Designing a minibinder for a TonB-dependent receptor-like barrel

The target is a TonB-dependent receptor-like beta-barrel domain-containing protein from Pasteurellaceae, and the sequence used here may be just one domain of it. The site is a stretch of beta sheet, with an edge strand and a face that mixes charged, polar and hydrophobic side chains.

Target sequence: MNLTAYLGERRLEQYLSIPRITQIRNAGHAGGVIDFTRYYAGTDVHLQHDFTNNFNVITGVAFDYMQDKRKGYENFNGTINGIKGALRRDETNKIYNLDPYMQAQWAFLPNWSFHSGLRHSTTTFKSKDHYLRNGDDSGHKKMKNGFQVLG

Starting minibinder, 93 residues: GLVMVQVFDSKKELNSYLKAVDSFSKKNKVNLKPVPFKPGGLYLVFVMMGDDDFDKLFGDDDDDEDDFEQDLKAFMAMRQMFRALQQGMQQNQ

This is the structural model for those sequences.
């Protein structure tokens, strides 16, 4: 039996140089401050069954998961620019994938072998919008992250 | 950061995996930190990656892509790294 797994996390807070007027004129704009958190998790488990010295089968399952929390804020408050303002975007997106698989290896002659495999992949996306429209949210908190999401 | 764990039945598989981790670290100019551990009759390796190295490998977002494309790209990149380390182990055996 072979088992592997992972957990990962990335965080980013970024102030963009988007003009205040662009945000005021467009109520659908996500704002000039990006606040982003991403989580990863996954696992793969497989078994190798050796029927003979020259024939084996591997069966396994892989699962992968990612969750993004995306928040956007105005980069102004009233007439003051360059500060975190009202919340404009609050979304949670989830992606997960489940892959059952099977492989067979058969060396039926000294210089010849047969290899085959089957893999079924199911990927699911879910999105949830927690958006708050109006901008006078005094309760927000800045999270500083030394990592860059956008290159 | 990132934490990966791999469980092995044998020291041979563990040594092959450590070799693959080292090879990946050199190829991509990152510092993967393997921490081997032997609880009972099993072999484990925890592989850690710091936040700076994680951003180096997975911080390739394009501003003109929509959020779905960025999310899918990031998801696939993580899966690809995970599979590449497993493939490197198998090739060394």
């Amino acid at each position: 039996m072979n088992l592997t797994a992972y957990l990962g996390e990335r965080r980013l807070e970024q102030y963009l140089s988007i003009p205040r007027i662009t945000q005021i004129r467009n109520a659908g704009h996500a704002g000039g401050v990006i606040d982003f958190t991403r989580y990863y998790a996954g696992t793969d488990v497989h078994l190798q069954h050796d029927f003979t010295n020259n024939f084996n089968v591997i069966t396994g399952v892989a699962f992968d998961y990612m969750q993004d929390k995306r928040k956007g804020y105005e980069n102004f408050n009233g007439t003051i620019n360059g500060i975190k303002g009202a919340l404009r975007r609050d979304e949670t997106n989830k992606i997960y994938n489940l892959d059952p698989y099977m492989q067979a290896q058969w060396a039926f002659l000294p210089n010849w072998s047969f290899h085959s495999g089957l893999r079924h992949s199911t990927t699911t996306f879910k999105s949830k919008d927690h958006y708050l429209r109006n901008g006078d949210d005094s309760g927000h908190k800045k999270m500083k992250n030394g990592f860059q999401v956008l290159g | 950061g990132l934490v990966m764990v791999q469980v092995f039945d044998s020291k041979k598989e563990l040594n092959s995996y450590l070799k693959a981790v080292d090879s990946f670290s050199k190829k991509n100019k990152v510092n993967l930190k393997p921490v081997p551990f032997k609880p009972g009759g099993l072999y484990l390796v925890f592989v850690m990656m710091g936040d700076d190295d994680f951003d180096k490998l997975f911080g390739d977002d394009d501003d003109d892509e929509d959020d779905f494309e960025q999310d899918l790209k990031a998801f696939m990149a993580m899966r690809q790294m995970f599979r590449a380390l497993q493939q490197g182990m198998q090739q060394n055996q």

All structures and outcomes here are computed, so statements about binding describe how good an interface looks in prediction and have not been checked by experiment.

At the start, the binder's first strand pairs backbone to backbone with the target's edge, from Leu3 to Glu9. Its second helix sits by target Arg10 and Tyr40, and its third helix lies across the sheet. Each variant is made from the best design so far and compared with it, and every swap is in the binder.

The first variant combines D67S and F68M in the third helix, and predicted binding is unchanged. Ser67 still rests against target Arg70 but gives up the aspartate's salt bridges to Arg70 and Arg89. It also removes a negative charge near target Glu91, which may offset the loss. Met68 takes over the phenylalanine's contact with target Phe125.

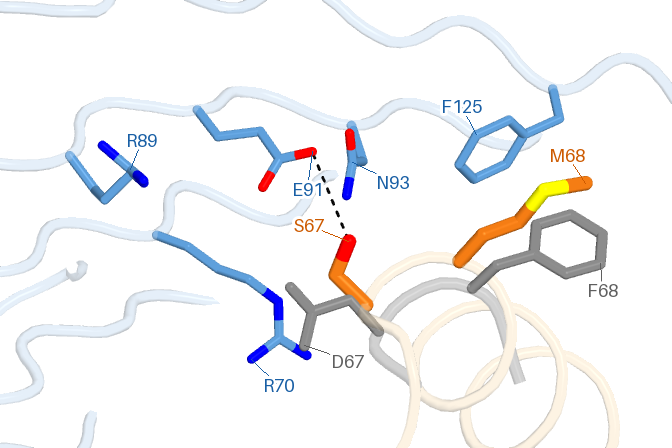
D67S and F68M, with old side chains in gray, new ones in orange, and target residues including Arg70, Arg89 and Phe125 in blue. Here and below, any dashes link polar atoms that lie close in one sampled model; the text counts only contacts that most of the models share.

R79H, farther along that helix, is predicted to impair binding. The arginine forms salt bridges with target Asp64 and Asp99 and a hydrogen bond with Asn97. The variant cannot be placed reliably, so its contacts are unknown, but a shorter, mostly neutral histidine plausibly suits this acidic patch less well.

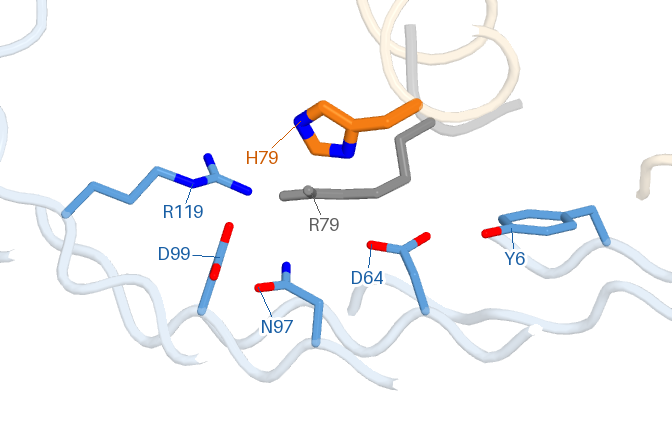
R79H with target Asp64, Asn97 and Asp99.

In the second helix, F54V makes no appreciable difference to predicted binding. The phenylalanine lies against target Arg10 and Tyr40, whereas valine only grazes Tyr40. Binder Leu2 and Asp55 pick up packing against those target residues, perhaps compensating for the missing ring.

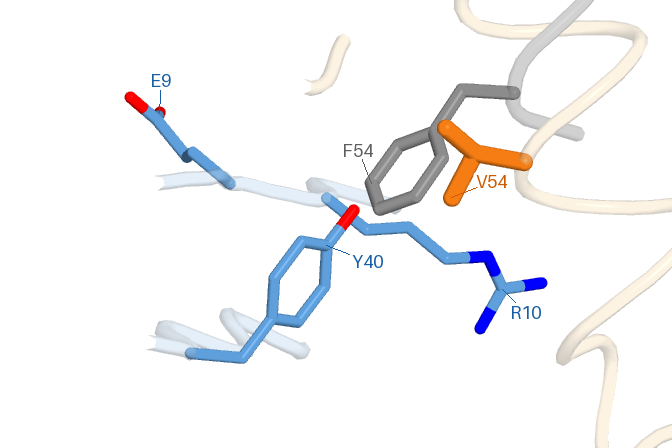
F54V with target Glu9, Arg10 and Tyr40.

Pairing A74V with F82L in the third helix has a neutral predicted effect. Val74 presses against target Arg38, which alanine hardly reaches. Leu82 keeps the phenylalanine's contact with target Tyr6 but loses Thr4 and Asp44, so a gain and a loss may be cancelling out.

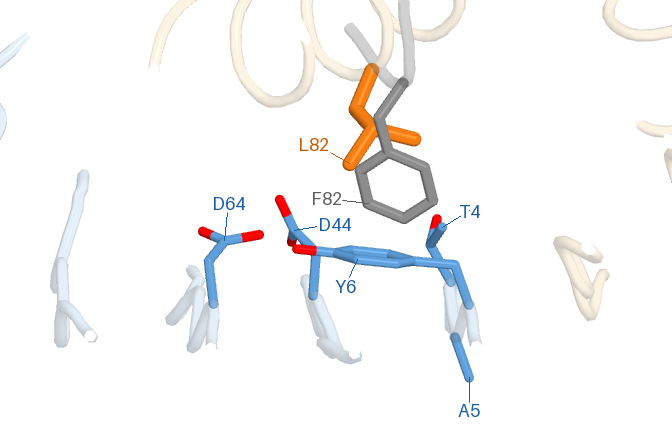
F82L with target Thr4, Tyr6 and Asp44.

With D51F in the second helix, predicted binding stays about the same. The aspartate has no stable target contact, and the phenylalanine merely brushes target Glu9. A large hydrophobic group seems to have little to bury itself against here.

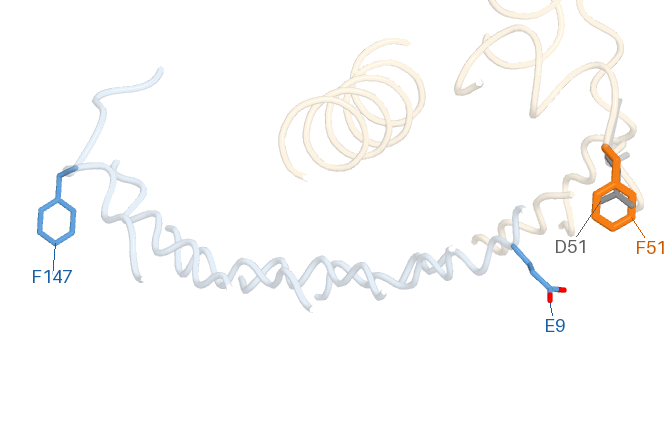
D51F with target Glu9 and Phe147.

Two swaps in the first strand, G1T and V5M, together reduce predicted binding. Binder Gly1 and Val5 make backbone hydrogen bonds with target Glu9 and Ala5, respectively, and the valine also nestles against Ala5. Larger side chains might disturb this pairing, but the variant's position is too uncertain to show that, and neither swap can be singled out.

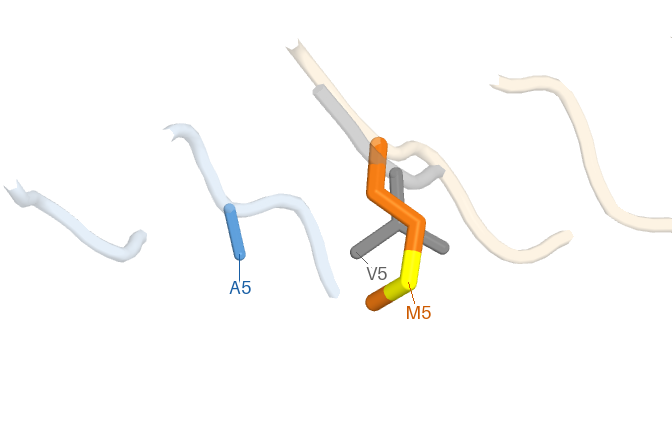
V5M with target Ala5.

F68V with F75K, both in the third helix, leaves predicted binding level. Val68 still meets target Phe125. Binder Phe75 covers two target strands, at Asp64 to Met66 and Ile95 to Asn97, and lysine keeps much of that coverage while hydrogen bonding to Asn97 and the Asp64 backbone. Losses nearby, including the salt bridge from binder Arg83 to target Asp99, may balance the new bonds.

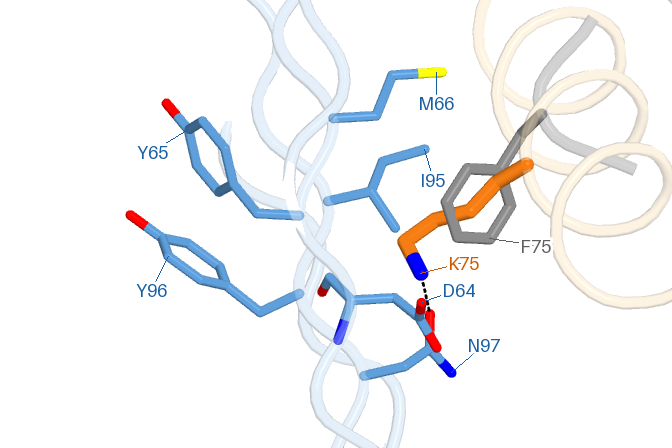
F75K with target Asp64, Met66, Ile95 and Asn97.

M4I in the first strand and E13Q in the first helix are together predicted to improve binding. Ile4 leans on target Tyr6 as methionine does, and Gln13 just grazes target Asn2, where glutamate has no lasting contact. These contacts don't explain the gain, though isoleucine's preference for strands or the removal of a charge could contribute. Both swaps are carried forward in the best design so far.

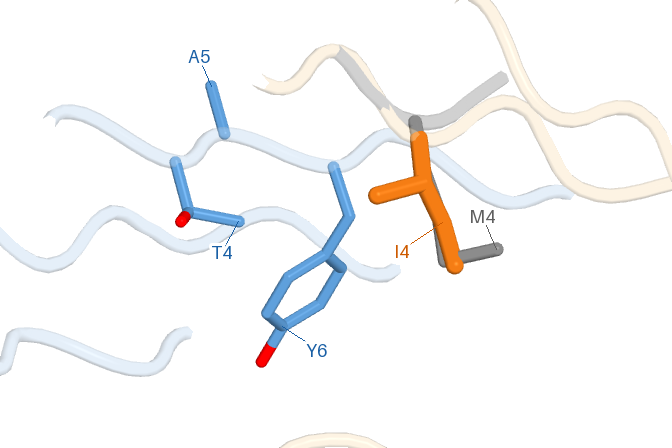
M4I with target Thr4, Ala5 and Tyr6.

For V3A with F58I, the predicted effect is neutral. In the first strand, Ala3 preserves the hydrogen bonding to target Leu7, which runs through the backbone. In the second helix, Ile58 trades the phenylalanine's faint contact with target Tyr40 for packing against Arg10, with no evident benefit.

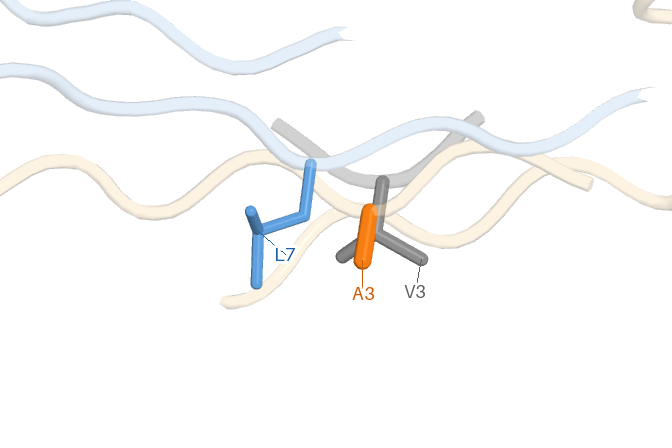
V3A with target Leu7.

Combining Q6Y and R79S sharply reduces predicted binding. Binder Gln6, in the first strand, hydrogen bonds to target Asn2, Thr4 and the Leu3 backbone, while binder Arg79 engages the acidic patch. No dependable arrangement emerges for the variant. Disturbing two polar anchors at once could explain the size of the drop, but their shares can't be separated.

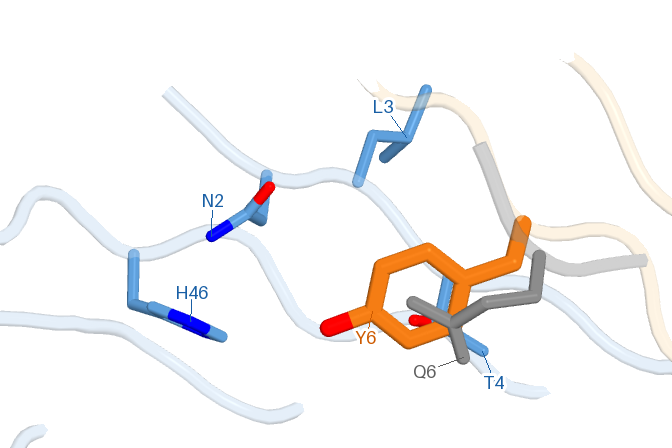
Q6Y with target Asn2, Leu3, Thr4 and His46.

Predicted binding is unchanged by D71S in the third helix. The aspartate forms salt bridges with target Arg38 and Arg70, but also sits close to the target's negatively charged Asp68. Serine instead hydrogen bonds to Asp68 and Arg70, so relief from repulsion may make up for the lost attraction.

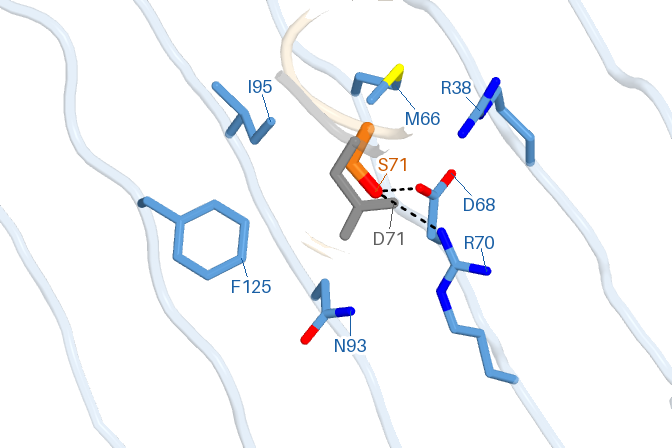
D71S with target Arg38, Asp68 and Arg70.

Back in the second helix, F54K has a negative predicted effect. The ring lies against target Glu9, Arg10 and Tyr40. Lysine hydrogen bonds to Tyr40 and the Glu9 backbone, but packs against Tyr40 alone. Since valine is tolerated here in the starting design, a positive charge near target Arg10 is a likelier cause than loss of the ring.

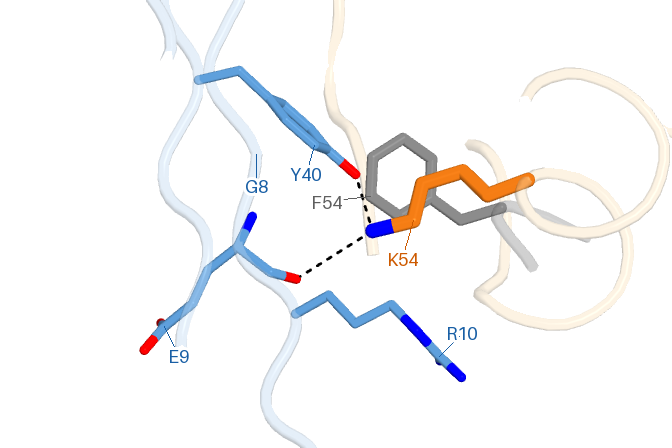
F54K with target Glu9, Arg10 and Tyr40.

The variant carrying D67N and R79K shows about the same predicted binding. Asn67 loses the salt bridges to target Arg70 and Arg89 and finds no steady partner. Lys79 still touches target Asp64 and hydrogen bonds to Asn97, though without the arginine's salt bridges. Set beside the histidine and serine variants, this suggests that a long, positive side chain at binder position 79 matters more than any particular bridge.

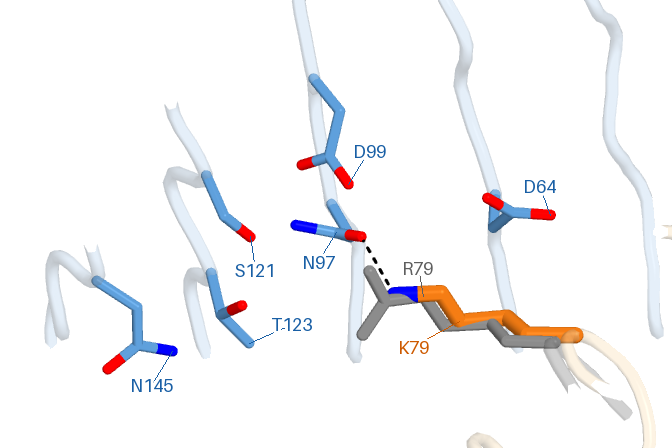
R79K with target Asp64, Asn97 and Asp99.

Q6H and D71Q together have little predicted effect. His6 retains the glutamine's hydrogen bonds to target Asn2 and Thr4, dropping the one to Leu3. Gln71 gives up the aspartate's salt bridges but settles against target Asp68, Asn93 and Ile95, bonding to the Asn93 backbone. Both positions appear to accept another polar side chain.

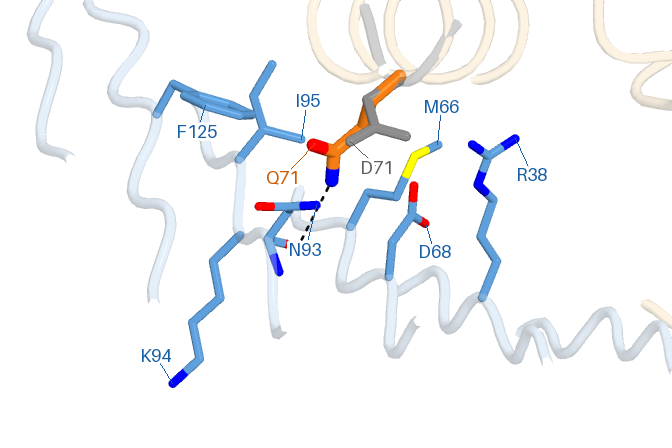
D71Q with target Asp68, Asn93 and Ile95.

F75T, on its own, has a positive predicted effect. The ring's broad contact with two target strands gives way to a hydrogen bond from threonine to target Asn97, while binder Asp71 and Leu72 now pack against target Ile95. A smaller, polar residue may suit this partly polar surface and let its neighbors settle in, although the earlier lysine variant suggests that bonding to Asn97 is no guarantee of a gain. This becomes the best design so far.

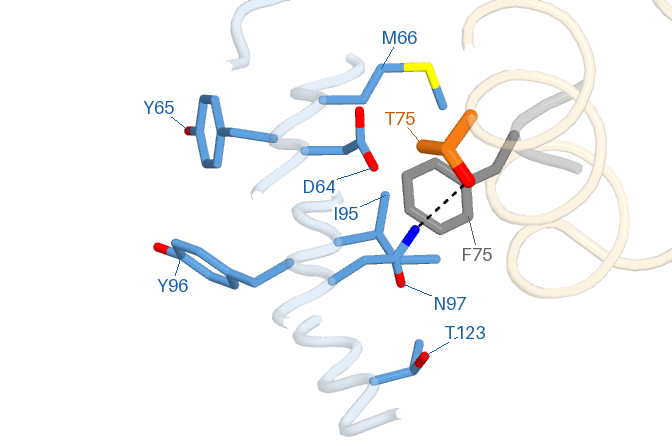
F75T with target Asp64, Met66, Ile95 and Asn97.

T75F with N92Q is predicted to impair binding. Phe75 recovers its broad packing but loses the threonine's bond to target Asn97, and hydrogen bonds from binder Asp67 to target Asn93 and from binder Gln70 to target Arg70 also disappear. Binder position 92, at the helix's far end, has no stable target contact either way. Given the preceding variant, the returning phenylalanine is the probable cause.

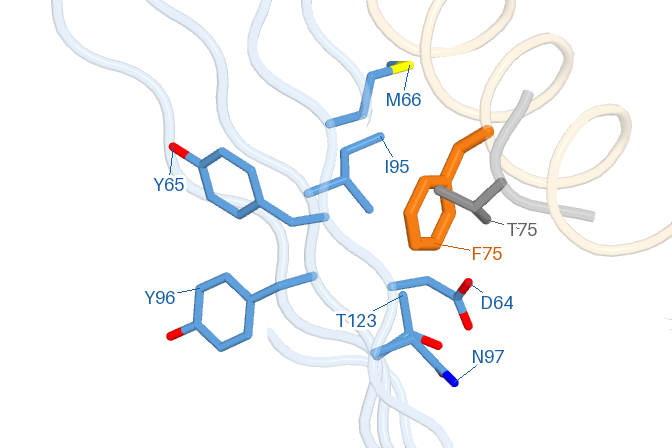
T75F with target Tyr65, Met66, Tyr96 and Asn97.

With F68E and T75H, predicted binding is improved. Glu68 sheds several of the phenylalanine's contacts, including target Ile95 and Met143, but stays against Phe125 and forms a salt bridge with Lys141. His75 keeps the threonine's hydrogen bond to target Asn97 and adds ring packing across both target strands. Either swap could be responsible, and both are kept in the best design so far.

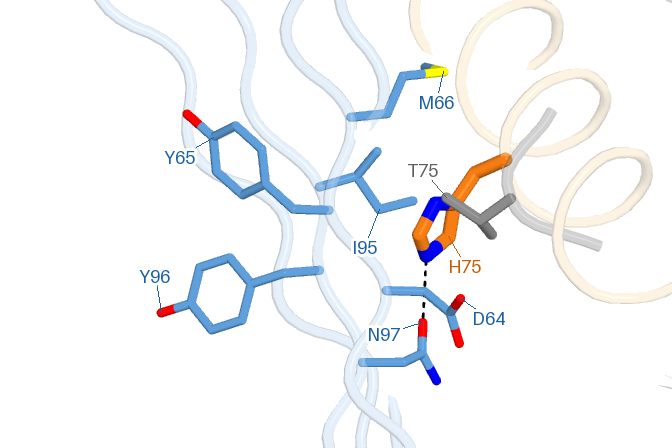
T75H with target Asp64, Tyr65, Met66, Ile95, Tyr96 and Asn97.

In the first strand, G1S with V7I has a negative predicted effect. Ser1 maintains the backbone pairing with target Glu9, and Ile7 bonds to and rests against target Leu3 just as valine does. Far away, binder Gln86 loses a hydrogen bond to target Tyr101, but the contacts offer no clear explanation.

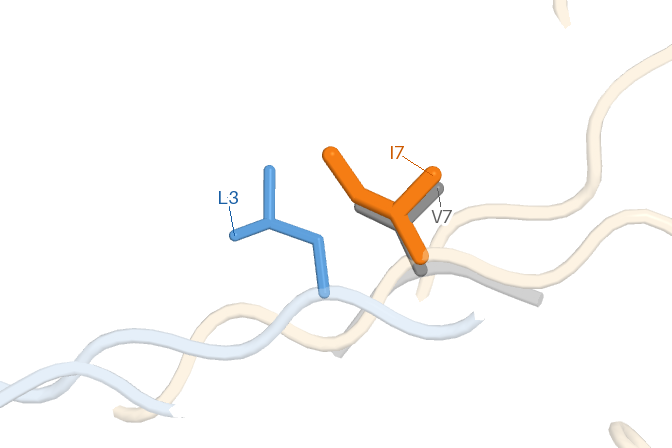
V7I with target Leu3.

The best design overall is the one produced by F68E and T75H. It differs from the start by M4I, E13Q, F68E and F75H, its predicted binding is greatly improved over the starting design, and its interface is modelled with confidence.

Final sequence: GLVIVQVFDSKKQLNSYLKAVDSFSKKNKVNLKPVPFKPGGLYLVFVMMGDDDFDKLFGDDDDDEDDEEQDLKAHMAMRQMFRALQQGMQQNQ

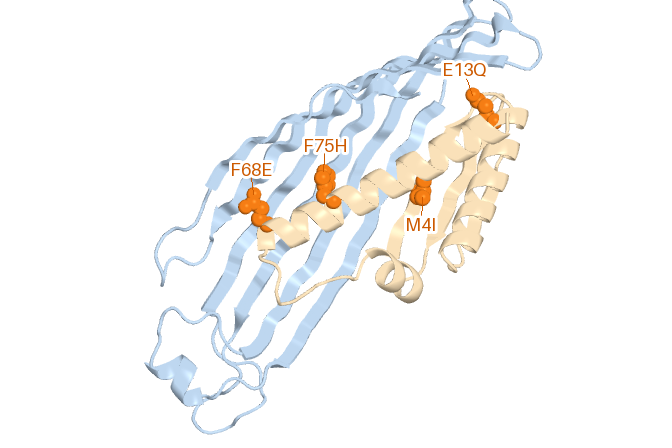
The whole final complex, with the target in pale blue, the binder in pale orange, and side chains that differ from the start as orange spheres.

The predictions favor a binder that pairs a strand with the target's edge and lays a helix across its sheet. In the strand, binder positions 1, 3, 5 and 7 supply backbone hydrogen bonds, and glutamine or histidine at 6 reaches target Asn2 and Thr4. Binder Ile4 and Gln13 are favored as a pair. Gly1, Val5 and Val7 are best left alone, since both variants that enlarge residues among them fare worse, though no single swap is isolated.

Along the third helix, the predictions favor a long, positive side chain at 79, facing target Asp64 and Asp99. At 75 they prefer a neutral polar residue that can bond to target Asn97, either threonine or, better still, histidine accompanied by binder Glu68 opposite target Lys141. Binder Met78 and Phe82 provide hydrophobic cover for target Tyr6, while binder positions 67 and 71 accept uncharged polar replacements despite their salt bridges. In the second helix, position 54 suits a hydrophobic residue, large or small. The clearest choices to avoid are lysine at 54, histidine at 79, and tyrosine at 6 combined with serine at 79.